User: The target is a PadR N-terminal domain-containing transcription regulator from Actinomycetes.

Target sequence: MRGASTRLFLLAELASRGEAHGHELRREAALGRAEMWSEVGIGSIYSTLRRMAEEGLLRVVRSEREGAMPERTVYALTAEGRKELSVLRAAMLREVVVGTDPFDLALACSADVPVQELRDVVTDRLSTLRVRISELEHLRISAGPHLDERDHLLFEHLLIRLRADIDWHEGLFAVFERKRNND

Starting nanobody, numbered sequentially along the chain: QVQLVESGGGLVQPGGSLRLSCAASGSDFIVHIHGWYRQAPGKQRELVAHITYLGSTDYADSVKGRFTISRDNAKNTVYLQMNSLKPEDTAVYYCNEYLMRFGFGSPPPREEDLSWGQGTQVTVSS

Here is the predicted structure of the unmutated complex.
């Protein structure tokens, strides 16, 4: 899905702006990556722009010089680009993604790890998660004047996921406490 | 009225280190993205690094592994730790800030519309 997310982001940005330099598109992807759309591949922005232009989804409005790098090239959507935007958006709105966490694999293969070490790991993860929720709540409040309705919903979606992860880790800690108490 | 004040520049030998500071006043520091750019004589201003409130960073390829951007929210200050300095790092370094974009409801600011400091000179020569 990273490739599809990058394509959707670029199509949506160009639809919103009308036209943009490649470096402006990369900047916007980088700014939002950690907060809102972490699946956008910043490292592939320029190659994706070239590929989408080759596919006829984008047109080059102007270039600073012939054969110019995508960062200095001004792009805009074609009619086919607008159709692709609608198709990708519709598909991604309907797709349900169930992600995995590298922690799950590490835990699954941890039978030889002492239970005390596992408790310490969970404690550290809980501390990190609680700090992250606090930081995100502070950002949401400070950003309030700048948020529209969908932005608020997306913040709440992230916060709900983090709270659920905390609840799960608290349960996991209790499991490891029972093993100690049964010693 | 945002004021951005860079400091920490100077003359240093190749391989040396410097730490740049950018103090922001009159800004809601938390909702802005902060960055460092540099401009050598006769060259275009180029990105060095960005940082967000949640600590996400982005670096130009030419400085990865040598430079580190960081922030102190209590002091409204952004830092650029520059290690292993090379003559090609010689430039005026500028910090900037711009409002974090949270959705597609409004156009983002263009680079020419960003808030910039006055710059601090870094010279790397033997």
């Amino acid at each position: 899905m990273r490739g599809a997310s990058t394509r959707l982001f670029l199509l949506a940005e160009l639809a919103s702006r009308g036209e943009a330099h490649g470096h402006e598109l990369r900047r916007e992807a980088a700014l939002g990556r950690a907060e809102m759309w972490s699946e956008v591949g910043i490292g592939s922005i320029y190659s994706t722009l070239r590929r989408m232009a080759e596919e006829g989804l984008l047109r080059v409005v102007r270039s600073e010089r012939e054969g110019a790098m995508p960062e200095r090239t001004v792009y805009a959507l074609t009619a086919e680009g607008r159709k692709e935007l609608s198709v990708l958006r519709a598909a991604m709105l309907r797709e349900v993604v169930v992600g995995t966490d590298p922690f799950d694999l590490a835990l699954a293969c941890s039978a030889d790890v002492p239970v005390q070490e596992l408790r310490d790991v969970v404690t550290d993860r809980l501390s990190t998660l609680r700090v992250r929720i606090s930081e995100l709540e502070h950002l949401r409040i400070s950003a309030g004047p700048h948020l529209d309705e969908r932005d608020h919903l997306l913040f709440e979606h992230l916060l709900i996921r983090l709270r659920a992860d905390i609840d799960w880790h608290e349960g996991l800690f209790a499991v490891f406490e029972r093993k100690r108490n049964n010693d | 009225q945002v004021q951005l004040v860079e400091s920490g520049g100077g003359l240093v030998q190749p391989g040396g280190s410097l730490r740049l500071s950018c103090a922001a006043s009159g800004s809601d520091f938390i909702v802005h993205i902060h960055g460092w750019y540099r401009q050598a004589p006769g060259k275009q201003r180029e990105l060095v690094a960005h940082i967000t409130y949640l600590g996400s960073t982005d670096y130009a390829d030419s400085v990865k592994g040598r430079f580190t951007i960081s922030r102190d929210n209590a002091k409204n200050t952004v830092y650029l730790q520059m290690n292993s300095l090379k003559p090609e790092d010689t430039a005026v370094y500028y910090c900037n800030e711009y409002l974090m974009r949270f959705g597609f409801g409004s156009p983002p600011p263009r680079e020419e519309d960003l808030s910039w400091g006055q710059g601090t000179q870094v010279t790397v020569s033997s």

Model: All structures here, and all verdicts on whether binding rises, falls or holds, are computed rather than measured.

User: What does Y53I in the binder's CDR2 do?

Model: It is predicted to weaken binding. The tyrosine lies against target E135 and L139 and hydrogen-bonds to H138. Isoleucine keeps only L139, probably because it is shorter and has no hydroxyl. Neighbouring binder L54 also loses its hold on that helix. The starting design remains the incumbent.

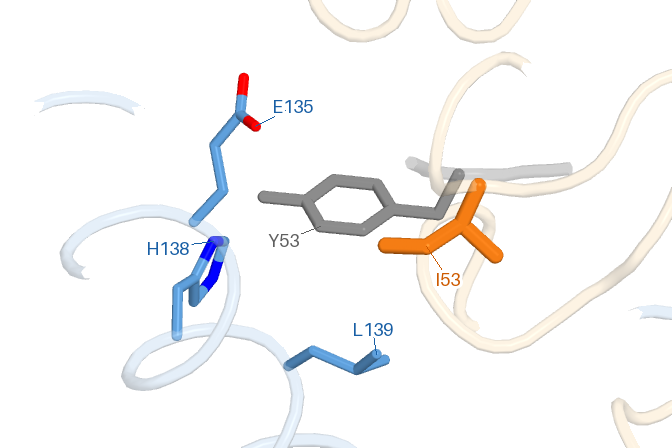
Y53I near target E135, H138 and L139, with the old side chain gray, the new one orange and target residues blue. The close-ups each come from a single predicted structure, whose polar contacts are dashed; the discussion ignores those that don't recur across predictions.

User: How about Y98R in CDR3?

Model: The modelled interface improves, and this candidate becomes the incumbent. Tyrosine rests on target R27 and L31, whereas arginine forms a salt bridge with E28, which plausibly outweighs the lost packing. The backbone of binder G103 also gains a hydrogen bond to target R33.

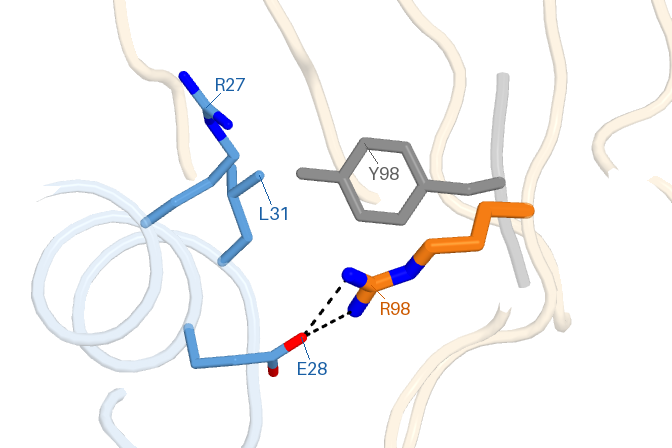
Y98R with target R27, E28 and L31.

User: What if Y53K is combined with L99T, G103E and F104V in CDR3?

Model: Predicted binding is far weaker, so the incumbent stands. In it, binder Y53 touches target E135 and L139, L99 touches H146, G103 bonds to R33, and F104 nestles among F9, A12, E13 and R33. The candidate has no reliable docked position, so its contacts cannot show which mutation is responsible.

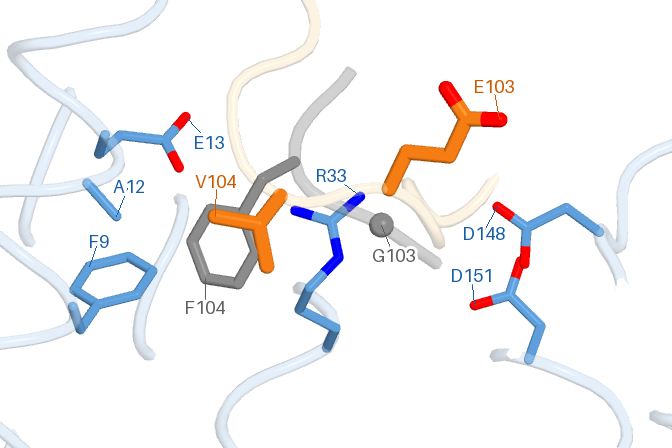
F104V and G103E with target F9, A12, E13, R33, D148 and D151.

User: And I33K in CDR1 with T52I, L54I and F104V?

Model: The modelled interface deteriorates sharply, and none is kept. Binder residues 33 and 52 now merely graze target L31, and the hydrogen bond from T52 to target E35 disappears. Binder I54 trades target E35, E135 and L139 for M36, while V104 retains only R33. Losses this widespread cannot be pinned on one mutation.

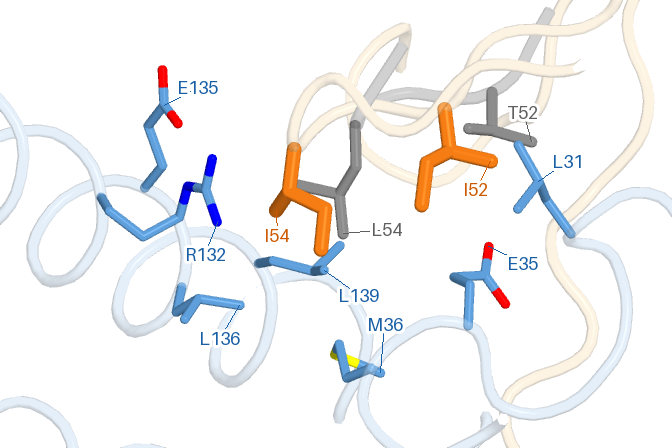
L54I and T52I with target L31, E35, E135, L136 and L139.

User: How does I30D in CDR1 fare?

Model: Predicted affinity is lower, and it is dropped. Isoleucine sits against target H138 and S142. Aspartate hydrogen-bonds to H138 but gives up that packing, suggesting that a nonpolar side chain suits this helix face better.

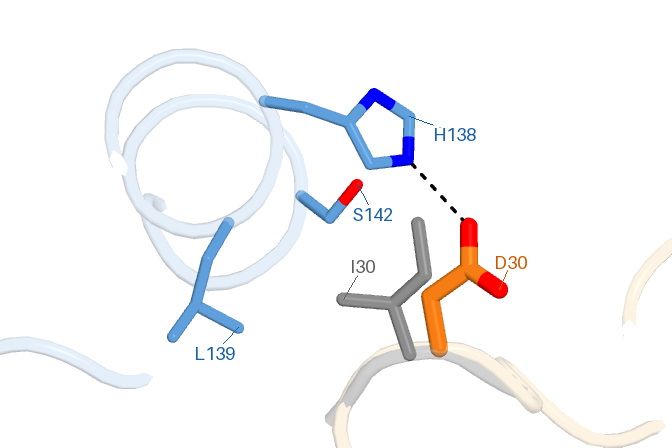
I30D with target H138, L139 and S142.

User: What about I30G with Y53F, L54F and S56N in CDR2?

Model: The set is predicted to be damaging, leaving the incumbent unchanged. Glycine has no side chain to cover target H138 and S142. Both new phenylalanines touch target L139 but lose E135, although binder F54 picks up M36. Binder N56 lacks serine's hydrogen bond to target E35. Any of these could contribute.

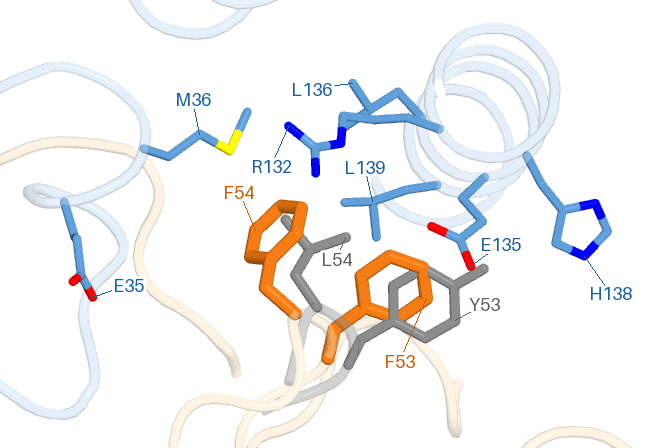
L54F and Y53F with target M36, E135, L136 and L139.

User: What happens with D28T in CDR1 and S56T?

Model: Predicted binding is weaker, so neither carries forward. Binder residue 28 only brushes target S142 either way. T56 loses serine's hydrogen bond to target E35 and finds no stable replacement, while binder I30 slips off S142 and binder D58 off L31. The pair appears to loosen nearby packing.

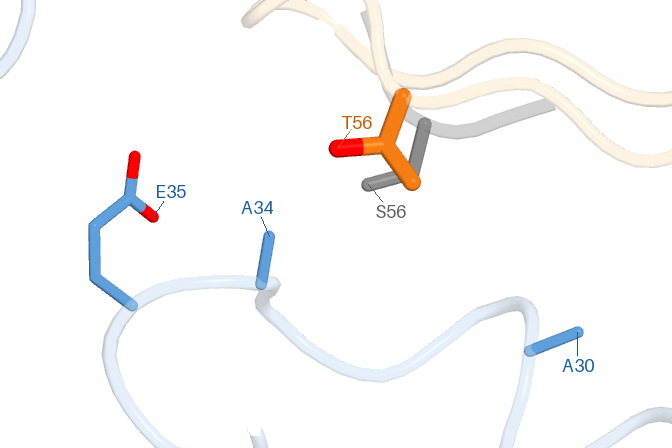
S56T with target A30, A34 and E35.

User: And H50A with S56N, both in CDR2?

Model: Together they are predicted to strengthen binding, giving a new incumbent. Histidine touches target R27 and L31; alanine keeps L31, and binder framework residue L47 now meets R27, perhaps using the vacated room. Binder N56 only skims the target around A30 to E35, so serine's bond to E35 seems dispensable here. Neither mutation can be credited alone.

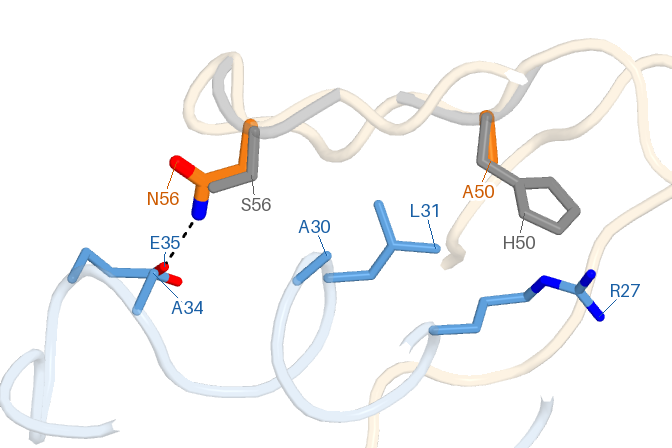
S56N and H50A with target R27, A30, L31, A34 and E35.

User: What comes of I30V with G103F, S106G and P107N in CDR3?

Model: The modelled interface deteriorates, and the incumbent holds. Binder F103 gains packing on target W37, D151, L154 and F155, but V30 loses H138 and N107 loses proline's contact with R17. Binder residue 106 stays peripheral, and the backbone of F104 stops bonding to target S16. The new aromatic contacts apparently fail to compensate.

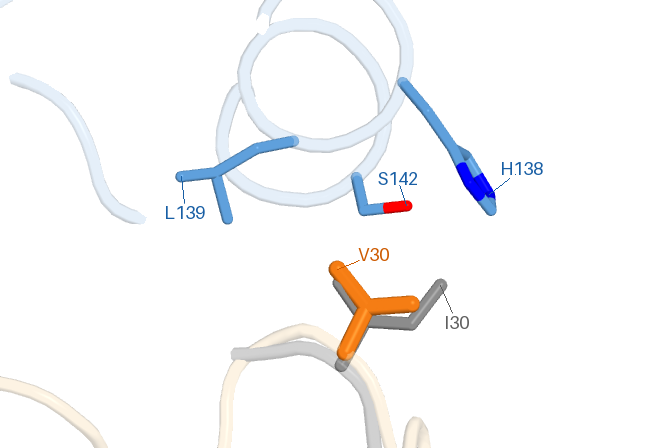
I30V with target H138, L139 and S142.

User: How do F102M and P108E in CDR3 compare?

Model: Predicted affinity is much lower, and both are discarded. Binder F102 fits among target L139, A143, H146, L147 and F155. Methionine keeps only A143 and L147, adding a backbone bond to R33, so a broad ring may fill this patch better. Binder E108 hardly reaches target R17 despite their opposite charges, whereas proline rests against it.

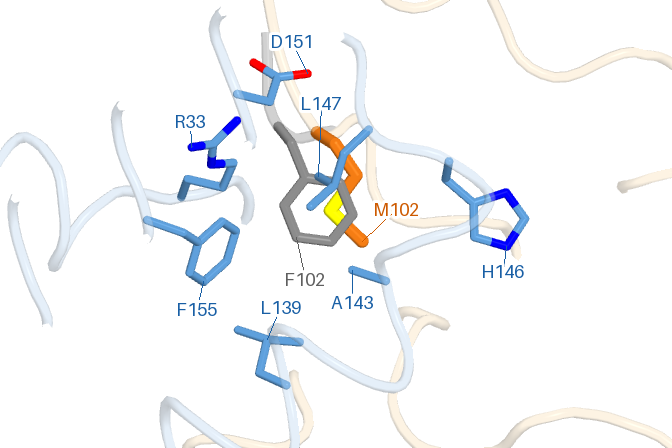
F102M with target R33, L139, A143, H146, L147 and F155.

User: What about I33E with M100Q, F104Y and L114G in CDR3?

Model: This combination is predicted to be advantageous and becomes the incumbent. Binder E33 exchanges packing on target L31 for a salt bridge with R27. Binder Y104 keeps target A12 and E13, swaps F9 and R33 for packing on S16 and W37, and hydrogen-bonds to E13. Binder residues 100 and 114 make little or no contact before or after. The polar pairings at 33 and 104 are plausible contributors, though neither is isolated, and binder R98 loses its bridge to target E28.

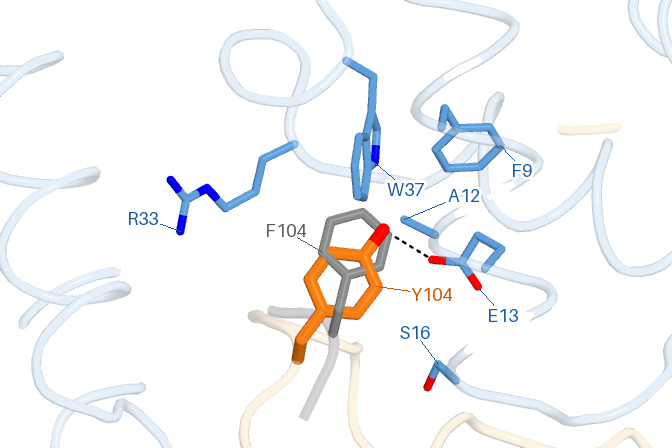
F104Y with target F9, A12, E13, S16, R33 and W37.

User: And Y53K with L99M, R101I and E111R in CDR3?

Model: They are predicted to weaken binding greatly and are not adopted. The mutations remove side chains that link binder Y53 to target H138, L99 to H146, R101 to E13 and S16, and E111 to H23. They also add positive charge against an arginine-rich surface, which may hurt, but no trustworthy arrangement emerges to test that idea.

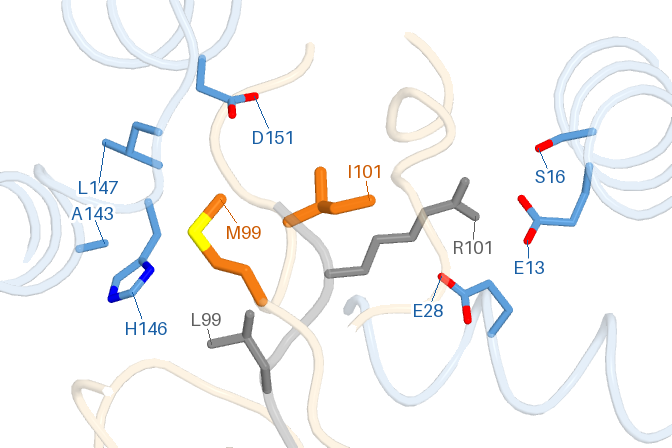
R101I and L99M with target E13, S16, E28 and H146.

User: What do D58R in CDR2 and L99Q do?

Model: Predicted binding is far weaker, so the incumbent stays. Binder D58 forms a salt bridge with target R26 and touches R27, A30 and L31. With arginine there, the nanobody shifts and R58 bonds to the target backbone at A29, W37 and V40. Repulsion from target R26 and R27 is a possible cause, but binder Q99 also loses leucine's contact with H146.

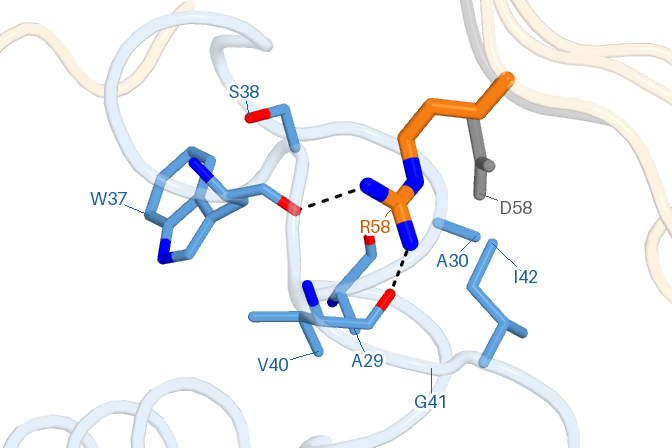
D58R with target A29, W37, V40 and I42, the old binder laid onto the new pose.

User: How about L54K, F102L, Y104F and P108R?

Model: The modelled interface deteriorates severely, and none is retained. The nanobody moves, with binder K54 and R108 forming salt bridges to target E35 and E28, respectively. However, residue 54 leaves target E135, L136 and L139, binder L102 holds only A143, and F104 loses W37 and the hydrogen bond to E13. New charge pairs seem a poor substitute for that packing.

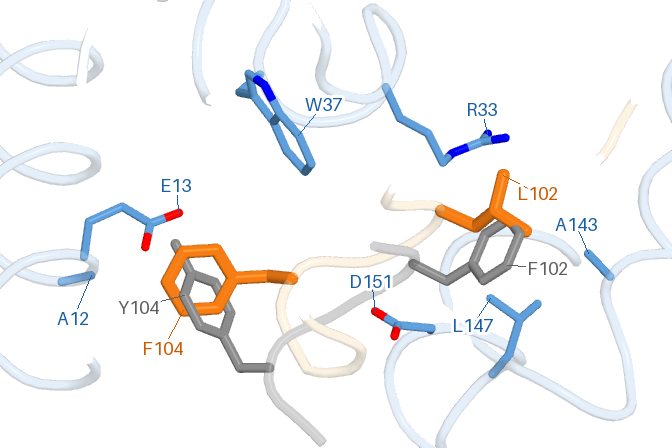
F102L and Y104F with target A12, E13, W37, A143 and L147.

User: What about D58F alone?

Model: It is predicted to be tolerated, with binding essentially unchanged, and the incumbent keeps D58. The ring lies against target R26, R27, A30 and L31. This packing may offset the lost salt bridge to R26 and the lost hydrogen bonds from binder N56 and Y59, so a negative charge looks optional here.

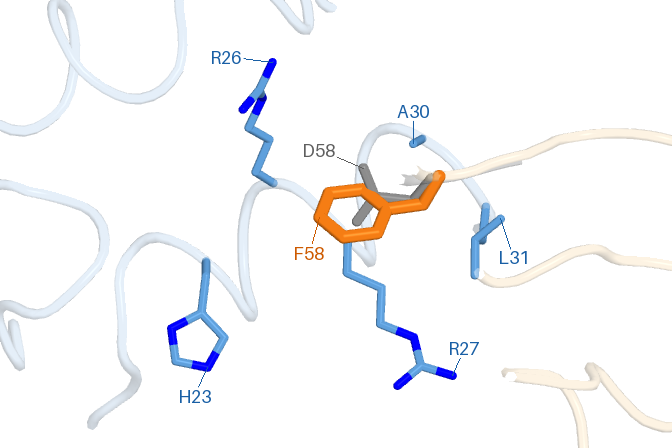
D58F with target R26, R27, A30 and L31.

User: And Y104V with P108F?

Model: Predicted affinity is lower, and the pair is set aside. Binder F108 extends beyond proline's contact with target R17 to E13, L25 and E28. Yet V104 keeps only W37, and binder R101 loses its bond to target S16. Valine is probably too small to replace the ring, though either mutation could contribute.

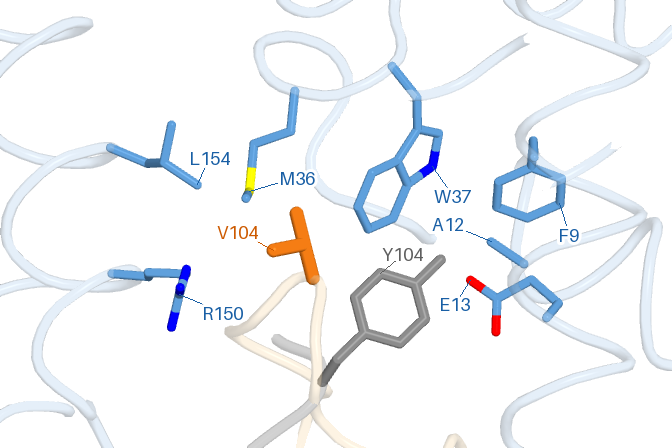
Y104V with target A12, E13 and W37.

User: What is the effect of I51D in CDR2 with F102V?

Model: They are predicted to weaken binding, so the incumbent is unchanged. Binder residue 51 scarcely meets target L31 in either form. V102 retains target L139 but loses A143, H146, L147 and F155. That shrinkage is the more visible explanation, although aspartate might also unsettle the nanobody itself.

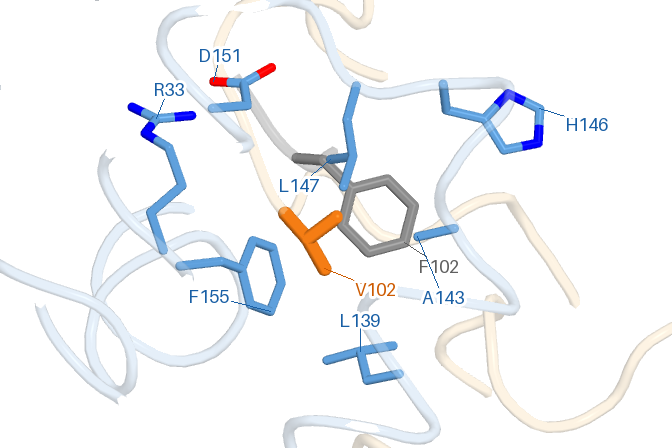
F102V with target L139, A143, H146, L147 and F155.

User: How does R101Y fare?

Model: It is predicted to be damaging and is not kept. Arginine forms a salt bridge with target E13 and a hydrogen bond to S16. Tyrosine loses both, keeps packing on E28, and bonds to R33 instead. Arginine's pairings seem worth more, even with the like-charged target R17 nearby.

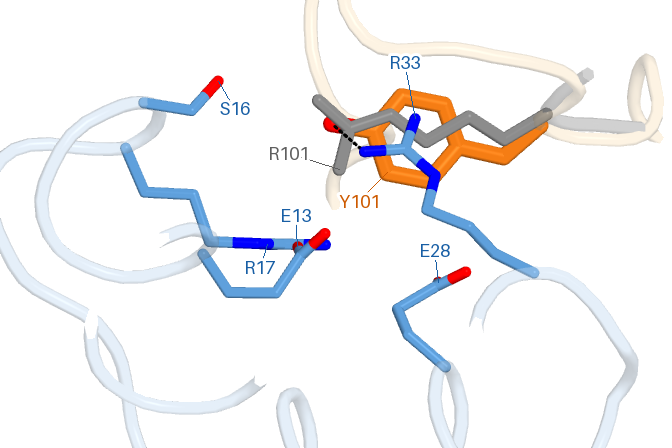
R101Y with target E13, S16, R17, E28 and R33.

User: Which design is best overall?

Model: It is the incumbent carrying I33E, H50A, S56N, Y98R, M100Q, F104Y and L114G. Its predicted binding is far stronger than the starting design's, and its interface is modelled with confidence.

Final sequence: QVQLVESGGGLVQPGGSLRLSCAASGSDFIVHEHGWYRQAPGKQRELVAAITYLGNTDYADSVKGRFTISRDNAKNTVYLQMNSLKPEDTAVYYCNERLQRFGYGSPPPREEDGSWGQGTQVTVSS

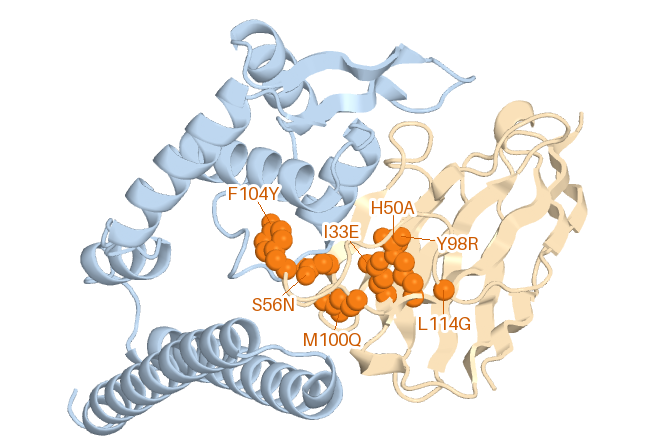
The final complex, with the target pale blue, the binder pale orange and side chains that differ from the start shown as orange spheres.

User: What does this target want from a binder?

Model: The predictions favor nonpolar and aromatic cover along the target's E135 to F155 stretch: binder I30 beside H138, Y53 and L54 around E135 and L139, L99 on H146, and F102 reaching from L139 to F155. Near target E13 and S16, they favor binder R101 and an aromatic residue at 104, tyrosine in the best design.

Around target R26, R27 and L31, they favor an acidic binder residue at 33, a small one at 50, and aspartate or phenylalanine at 58. Arginine is preferred to tyrosine at binder position 98, although its bridge to target E28 does not persist.

They disfavor shrinking the rings at binder positions 53, 102 and 104, placing aspartate at 30, and putting positive charge at 33 or 58, beside the target's arginines. Much of this rests on combined mutations, so the clearest individual evidence concerns binder positions 30, 53, 58, 98 and 101.